The target is a bacterial arginine repressor.

Target sequence: MNKSTFQRQRLIANFIDSENVSSQNQLKGLLKKNQIFITQATLSRDLNELGAIKKRLKNGRLVYVLPKNQDNNAQFKISKKAIEDFVLDVQPVSNQVVVKTTTAAAKVIAESIDNLYIDNIVATIAGDNVVLIISNDESKAIEVAKTIESNIK

Starting minibinder sequence: SDAEYRRLLPLVRQALPRLVRLAAAQPGTTWPLRVRDPDGGLLVVPLAGLRSRDPDAVRRASGVDEVDPAYVDEVEAALREAWAELVRRRRQ

The structures and outcomes described here are predictions from a structural model, plausible but never checked by measurement.

The first step pairs V12W with W31T and seems to hurt predicted binding badly. In the starting design, the binder's Trp31 reaches from a loop to cover the target's Ile125, Ala126, Gly127 and Val130, while Val12, on the binder's first helix, only grazes target Ile134. The variant cannot be placed reliably. Threonine is probably too small to cover that nonpolar patch, though a bulky tryptophan at position 12 could also be responsible.

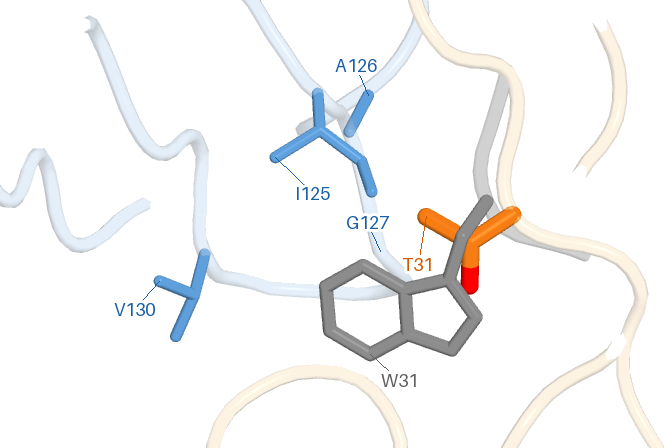
W31T beside target Ile125, Ala126, Gly127 and Val130, with the old side chain in gray, the new one in orange and target residues in blue. Dashes in these pictures mark polar contacts in a single prediction; the text goes by what most predictions agree on, which may be fewer bonds.

As a result of L19S and G40D, much of the predicted affinity is lost. Leu19, on the binder's first helix, ordinarily rests against target Ile125 and Leu132, whereas Gly40, in its second strand, hardly reaches target Ile53. Again no convincing complex emerges. A small polar serine would be a poor partner for those aliphatic side chains, but replacing glycine may also strain the backbone.

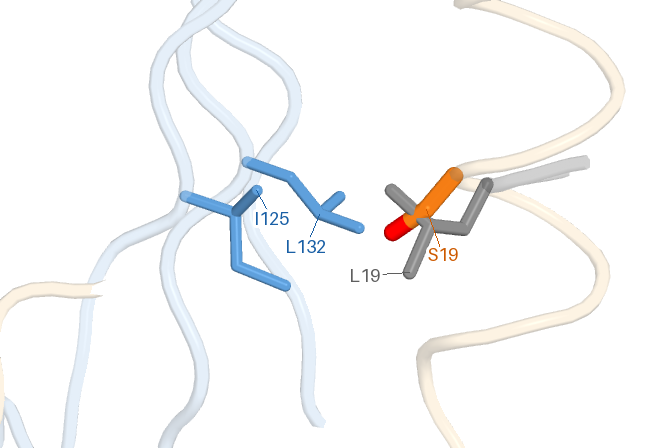
L19S with target Ile125 and Leu132.

Judged against the working design, still the starting sequence, the variant with R18L and W31F has a far looser predicted hold. Binder Arg18, in the first helix, lies along target Val93 and Leu132 and hydrogen-bonds to Gln96. Leucine cannot make that bond, and phenylalanine offers less surface than binder Trp31. With no dependable structure for the variant, and both changed together, their shares are unknown.

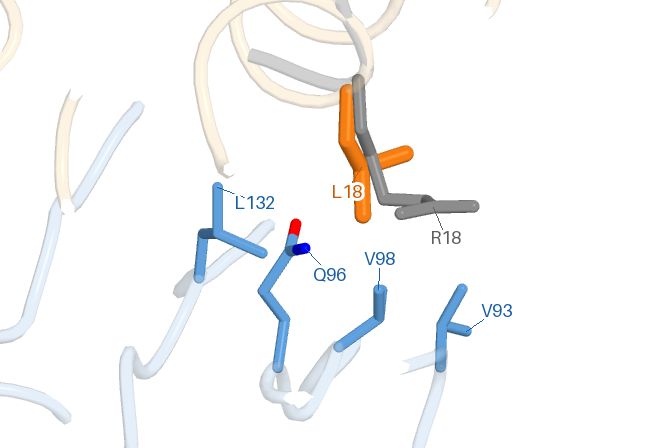
R18L among target Val93, Gln96, Val98 and Leu132.

For predicted binding, P32Q is beneficial, and it enters the working design. In the binder's first strand, proline and glutamine both touch target Lys107 and make a main-chain hydrogen bond with Ala126. The differences appear elsewhere: binder Thr29 now meets target Gly127 and Asp128, binder Leu8 reaches target Val122, and binder Gln26 stops leaning on Asp128. Glutamine generally suits a strand better than proline does, which may let the preceding loop settle.

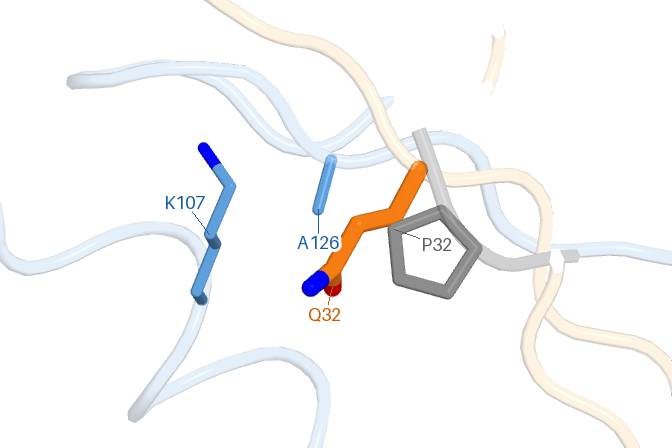
P32Q next to target Lys107 and Ala126.

The next mutation, L33F, seems not to matter for predicted binding and is left behind. Leu33, in the binder's first strand, contacts target Ile125; phenylalanine keeps that contact and extends to Ala123. There is apparently room for a ring here, but little reward for filling it.

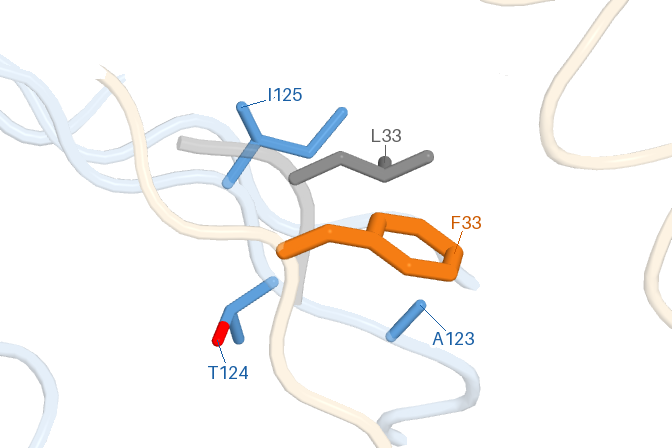
L33F alongside target Ala123, Thr124 and Ile125.

With L42Y, predicted affinity is neither gained nor lost, so leucine stays. Either side chain lies against target Asp114 from the binder's second strand. Meanwhile, binder Arg36 moves its hydrogen bond from the backbone of target Asp114 to that of Ile118 and leaves Tyr117, which looks like a roughly even trade.

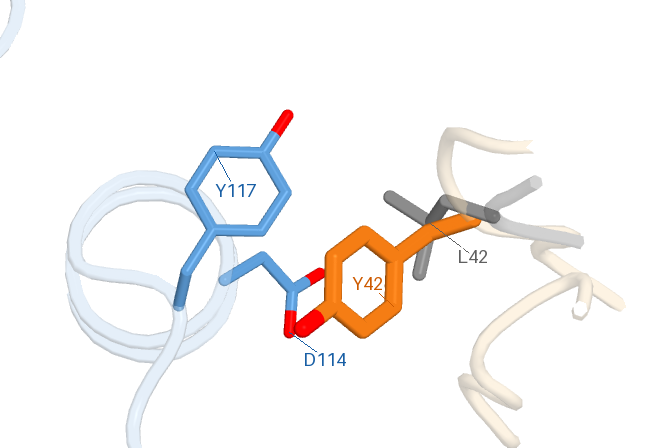
L42Y with target Asp114 and Tyr117.

Compared with the working design, the variant carrying R18V and V20Q has a firmer predicted hold, and both mutations are kept. Binder Val18 gives up arginine's hydrogen bond to target Gln96 and only brushes the surface around Val93, Val98 and Leu132. Position 20, on the same helix, has no lasting contact before or after.

Nearby, binder Leu19 and Leu47 engage target Leu132 and Ile125, respectively, while binder Leu8, Ala15 and Leu33 lose contacts. Removing the long arginine may let the helix reseat, but the contacts do not clearly explain the gain, and neither mutation can claim it alone.

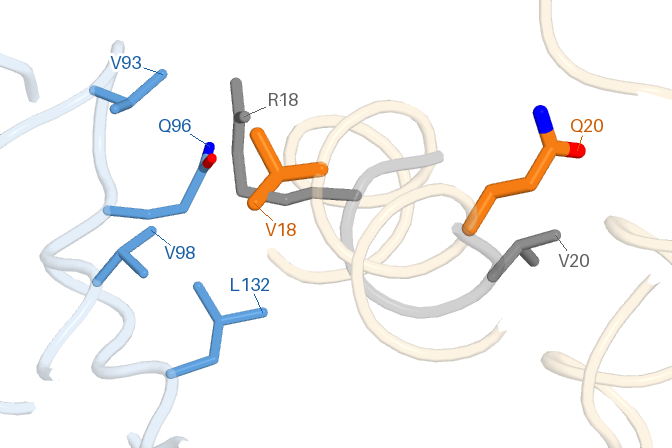
R18V and V20Q, shown with target Val93, Gln96, Val98 and Leu132.

Together, Q14Y and L22I are harmful to predicted binding. Both sit on the binder's first helix. Gln14 hydrogen-bonds to target Asn95, whereas tyrosine simply leans on neighbouring Ser94. Binder Leu22 spans target Val98 and Val130, but isoleucine reaches only Val130, which binder Trp31 no longer touches. Either the missing polar bond or the thinner nonpolar packing could account for the decline.

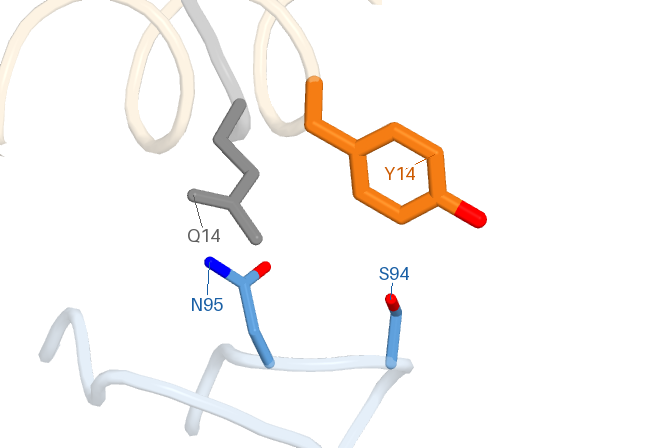
Q14Y near target Ser94 and Asn95.

The combination of R7Q, W31I and D39Y appears to hurt modelled binding severely. Binder Ile31 only skims target Ile125 and Ala126, leaving much of the tryptophan's patch uncovered, and Gln7, in the binder's first helix, lacks arginine's hydrogen bond to target Asn136. In a binder loop, Asp39 scarcely touches target Leu62, while its replacement finds target Arg56.

The whole binder shifts, and its Leu11, Gln14 and Ala15 lose contacts. Losing the indole is a likely contributor, though this step does not isolate it.

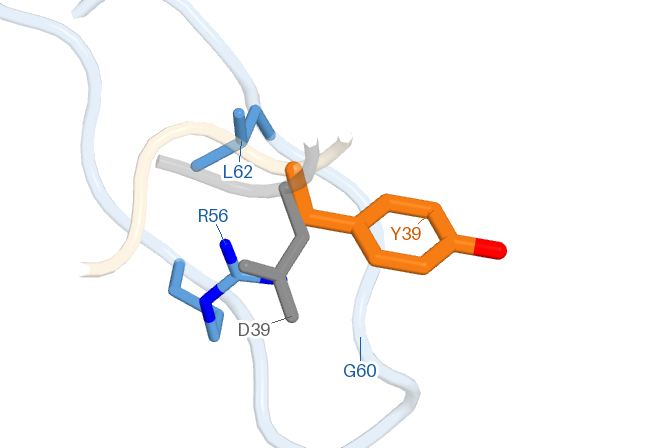
D39Y with target Arg56, Gly60 and Leu62.

As a result of V18L and S62P, predicted affinity falls. Binder Leu18 actually sits more closely against target Val93, Val98 and Leu132 than valine does, and binder Ala15 regains target Ile134, although binder Leu47 leaves target Ile125. Position 62 makes no steady contact in either form, but it lies in the binder's second helix, which proline could disrupt. The cost may come from there or from the larger residue at 18.

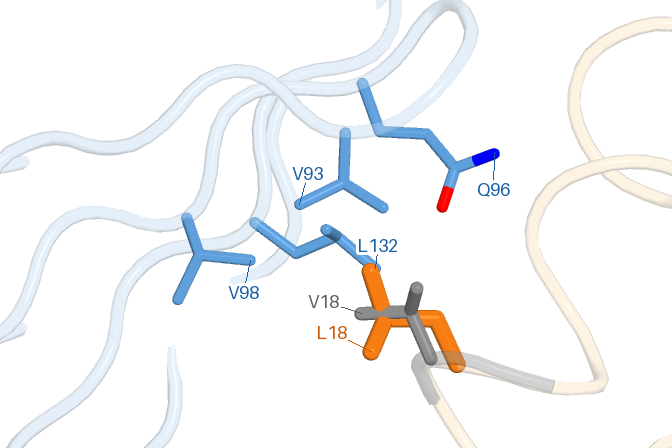
V18L among target Val93, Gln96, Val98 and Leu132.

Against the working design, the V12L and L42D variant is predicted to hold more loosely. Binder position 12 touches target Ile134 with either side chain. At binder position 42, however, a carboxylate replaces leucine right beside target Asp114, making charge repulsion the natural suspect. Binder Arg36 also loses its bond to the Asp114 backbone, and new contacts along the first helix evidently do not compensate.

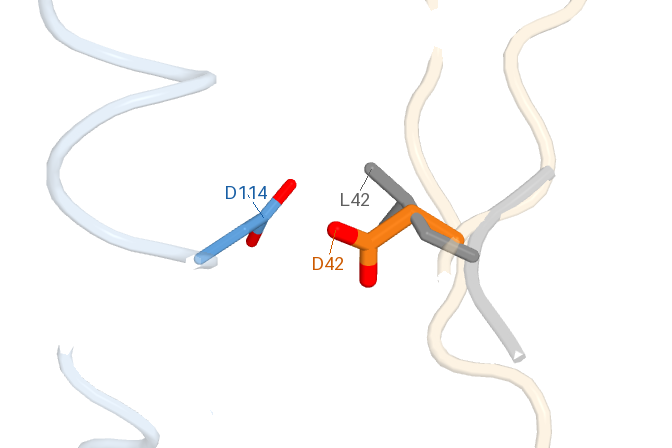
L42D beside target Asp114.

For computed binding, T30N with R36V is detrimental. Thr30, in the binder's loop, barely meets target Ala126 and Gly127; as asparagine, it hydrogen-bonds through its backbone to target Lys107. In the binder's first strand, Val36 touches target Asp114 but loses both arginine's bond to that residue's backbone and its contact with Tyr117. Arginine's reach and hydrogen bonding may be worth more than the loop gains.

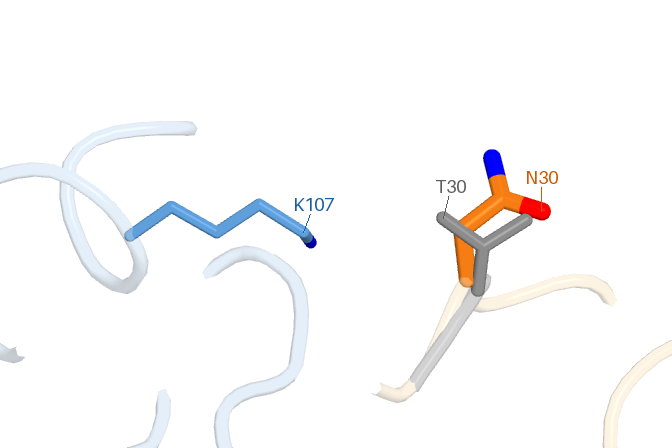
T30N with target Lys107.

Introducing L11I, W31F and L47V seems to weaken predicted binding. Binder Phe31 retains target Ile125 and Gly127 but not Ala126 or Val130. On the binder's first helix, Ile11 keeps target Val122 and loses Asn136, while Val47, in a binder loop, falls short of target Ile125. The binder also shifts position. Each mutation trims the interface, so the cost may be shared.

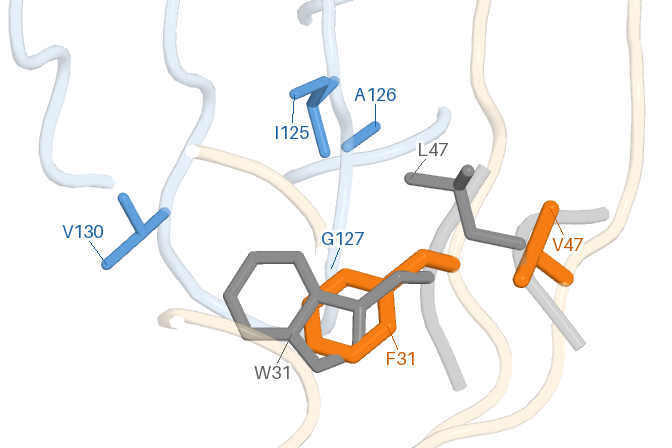
W31F and L47V with target Ile125, Ala126, Gly127 and Val130.

With L22F, expected affinity neither rises nor falls, and the working design is unchanged. The ring preserves leucine's contacts with target Val98 and Val130 and adds Lys100, while binder Gln26 returns to target Asp128. Leucine apparently already covers the useful part of this nonpolar surface.

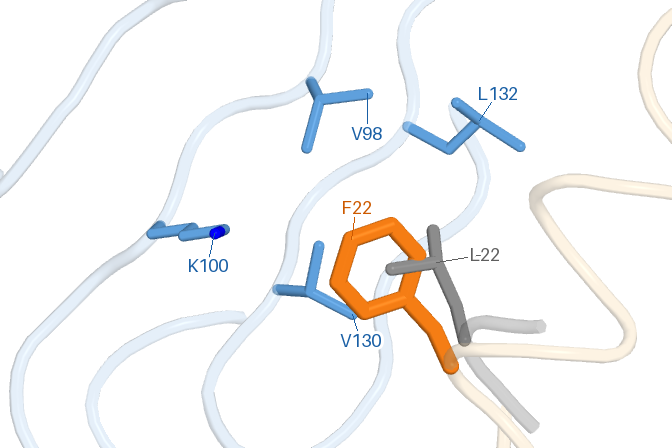
L22F amid target Val98, Lys100, Val130 and Leu132.

Set beside the working design, the variant with L33V, R34D and R36M has a far looser predicted hold. All three lie in the binder's first strand. Leu33 only brushes the target, but Arg34 pairs its backbone with target Thr124, rests on Ala110 and forms a salt bridge with Asp114, whose backbone also bonds to binder Arg36.

The variant settles into no trustworthy arrangement, so the explanation must come from the old contacts. Aspartate would turn the salt bridge into a repulsion, and methionine cannot donate arginine's hydrogen bond. The charge reversal is the leading suspect, although it is never tried alone.

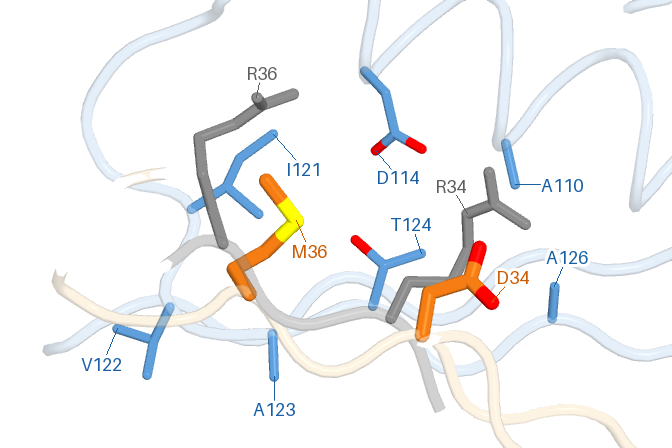
R34D and R36M, with the variant laid onto the earlier design's pose, beside target Ala110, Asp114, Thr124 and their neighbours.

For predicted binding, R7K with Q26R is inconsequential, and neither is retained. Binder Lys7 loses arginine's hydrogen bond to target Asn136. In the binder's loop, Arg26 does what glutamine does, bonding to target Asn129 and touching Val130. The Asn136 bond may be dispensable, or offset by new contacts from binder Ala15 and Arg34.

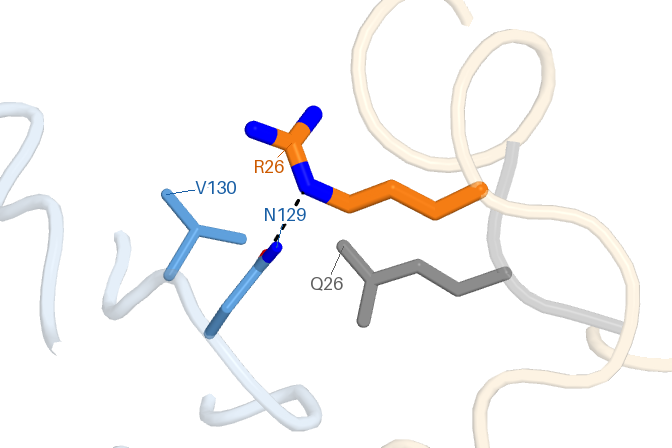
Q26R, with the old binder laid onto the new pose, next to target Asn129 and Val130.

Combining Q26E, R51S and R60E seems to help predicted binding, and all three join the working design. Binder Glu26 keeps the hydrogen bond to target Asn129 and now lies against that residue instead of Val130. Along the same loop, binder Thr30 gains hydrogen bonds to target Lys107 and Asp128.

Binder positions 51, in a loop, and 60, in the second helix, have no persistent target contact in either form. A better seated loop around Thr30 or the binder's more negative overall charge could be responsible; the three contributions cannot be separated.

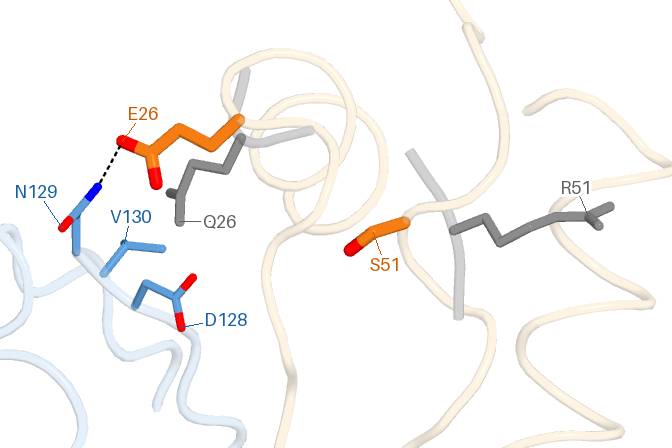
Q26E and R51S, shown with target Asp128, Asn129 and Val130.

This is the best design overall. It carries R18V, V20Q, Q26E, P32Q, R51S and R60E, and is predicted to bind far better than the starting sequence, through a confidently modelled interface.

Final minibinder sequence: SDAEYRRLLPLVRQALPVLQRLAAAEPGTTWQLRVRDPDGGLLVVPLAGLSSRDPDAVREASGVDEVDPAYVDEVEAALREAWAELVRRRRQ

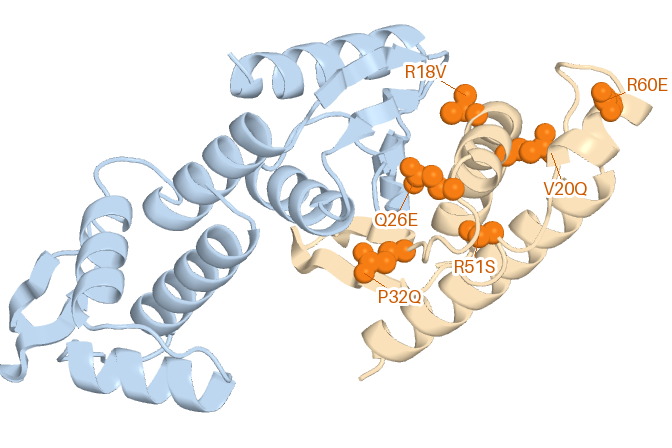
The whole final complex, with the target in pale blue, the binder in pale orange and the side chains that differ from the start as orange spheres.

The predictions favor a binder that covers the nonpolar face of the target's sheet, around Ile125, Val130 and Leu132. Binder Trp31 appears central, since every variant replacing it fares worse, though always alongside other mutations. Leucines at binder positions 11, 19, 22 and 47 extend the packing, and phenylalanine is tolerated without benefit at 22 or 33. At 18, valine does well in company with Gln20.

They also favor a binder strand that pairs with the backbone of target Thr124 and Ala126, with glutamine preferred to proline at 32 and arginines at 34 and 36 facing target Asp114. Polar binder residues suit the rim: Gln14 for target Asn95, a hydrogen-bonding side chain at 26 for target Asn129, and Thr30 for target Lys107 and Asp128. The predictions argue against acidic residues at binder positions 34 and 42, a smaller side chain at 31, a small polar one at 19 and, more tentatively, proline in the second helix.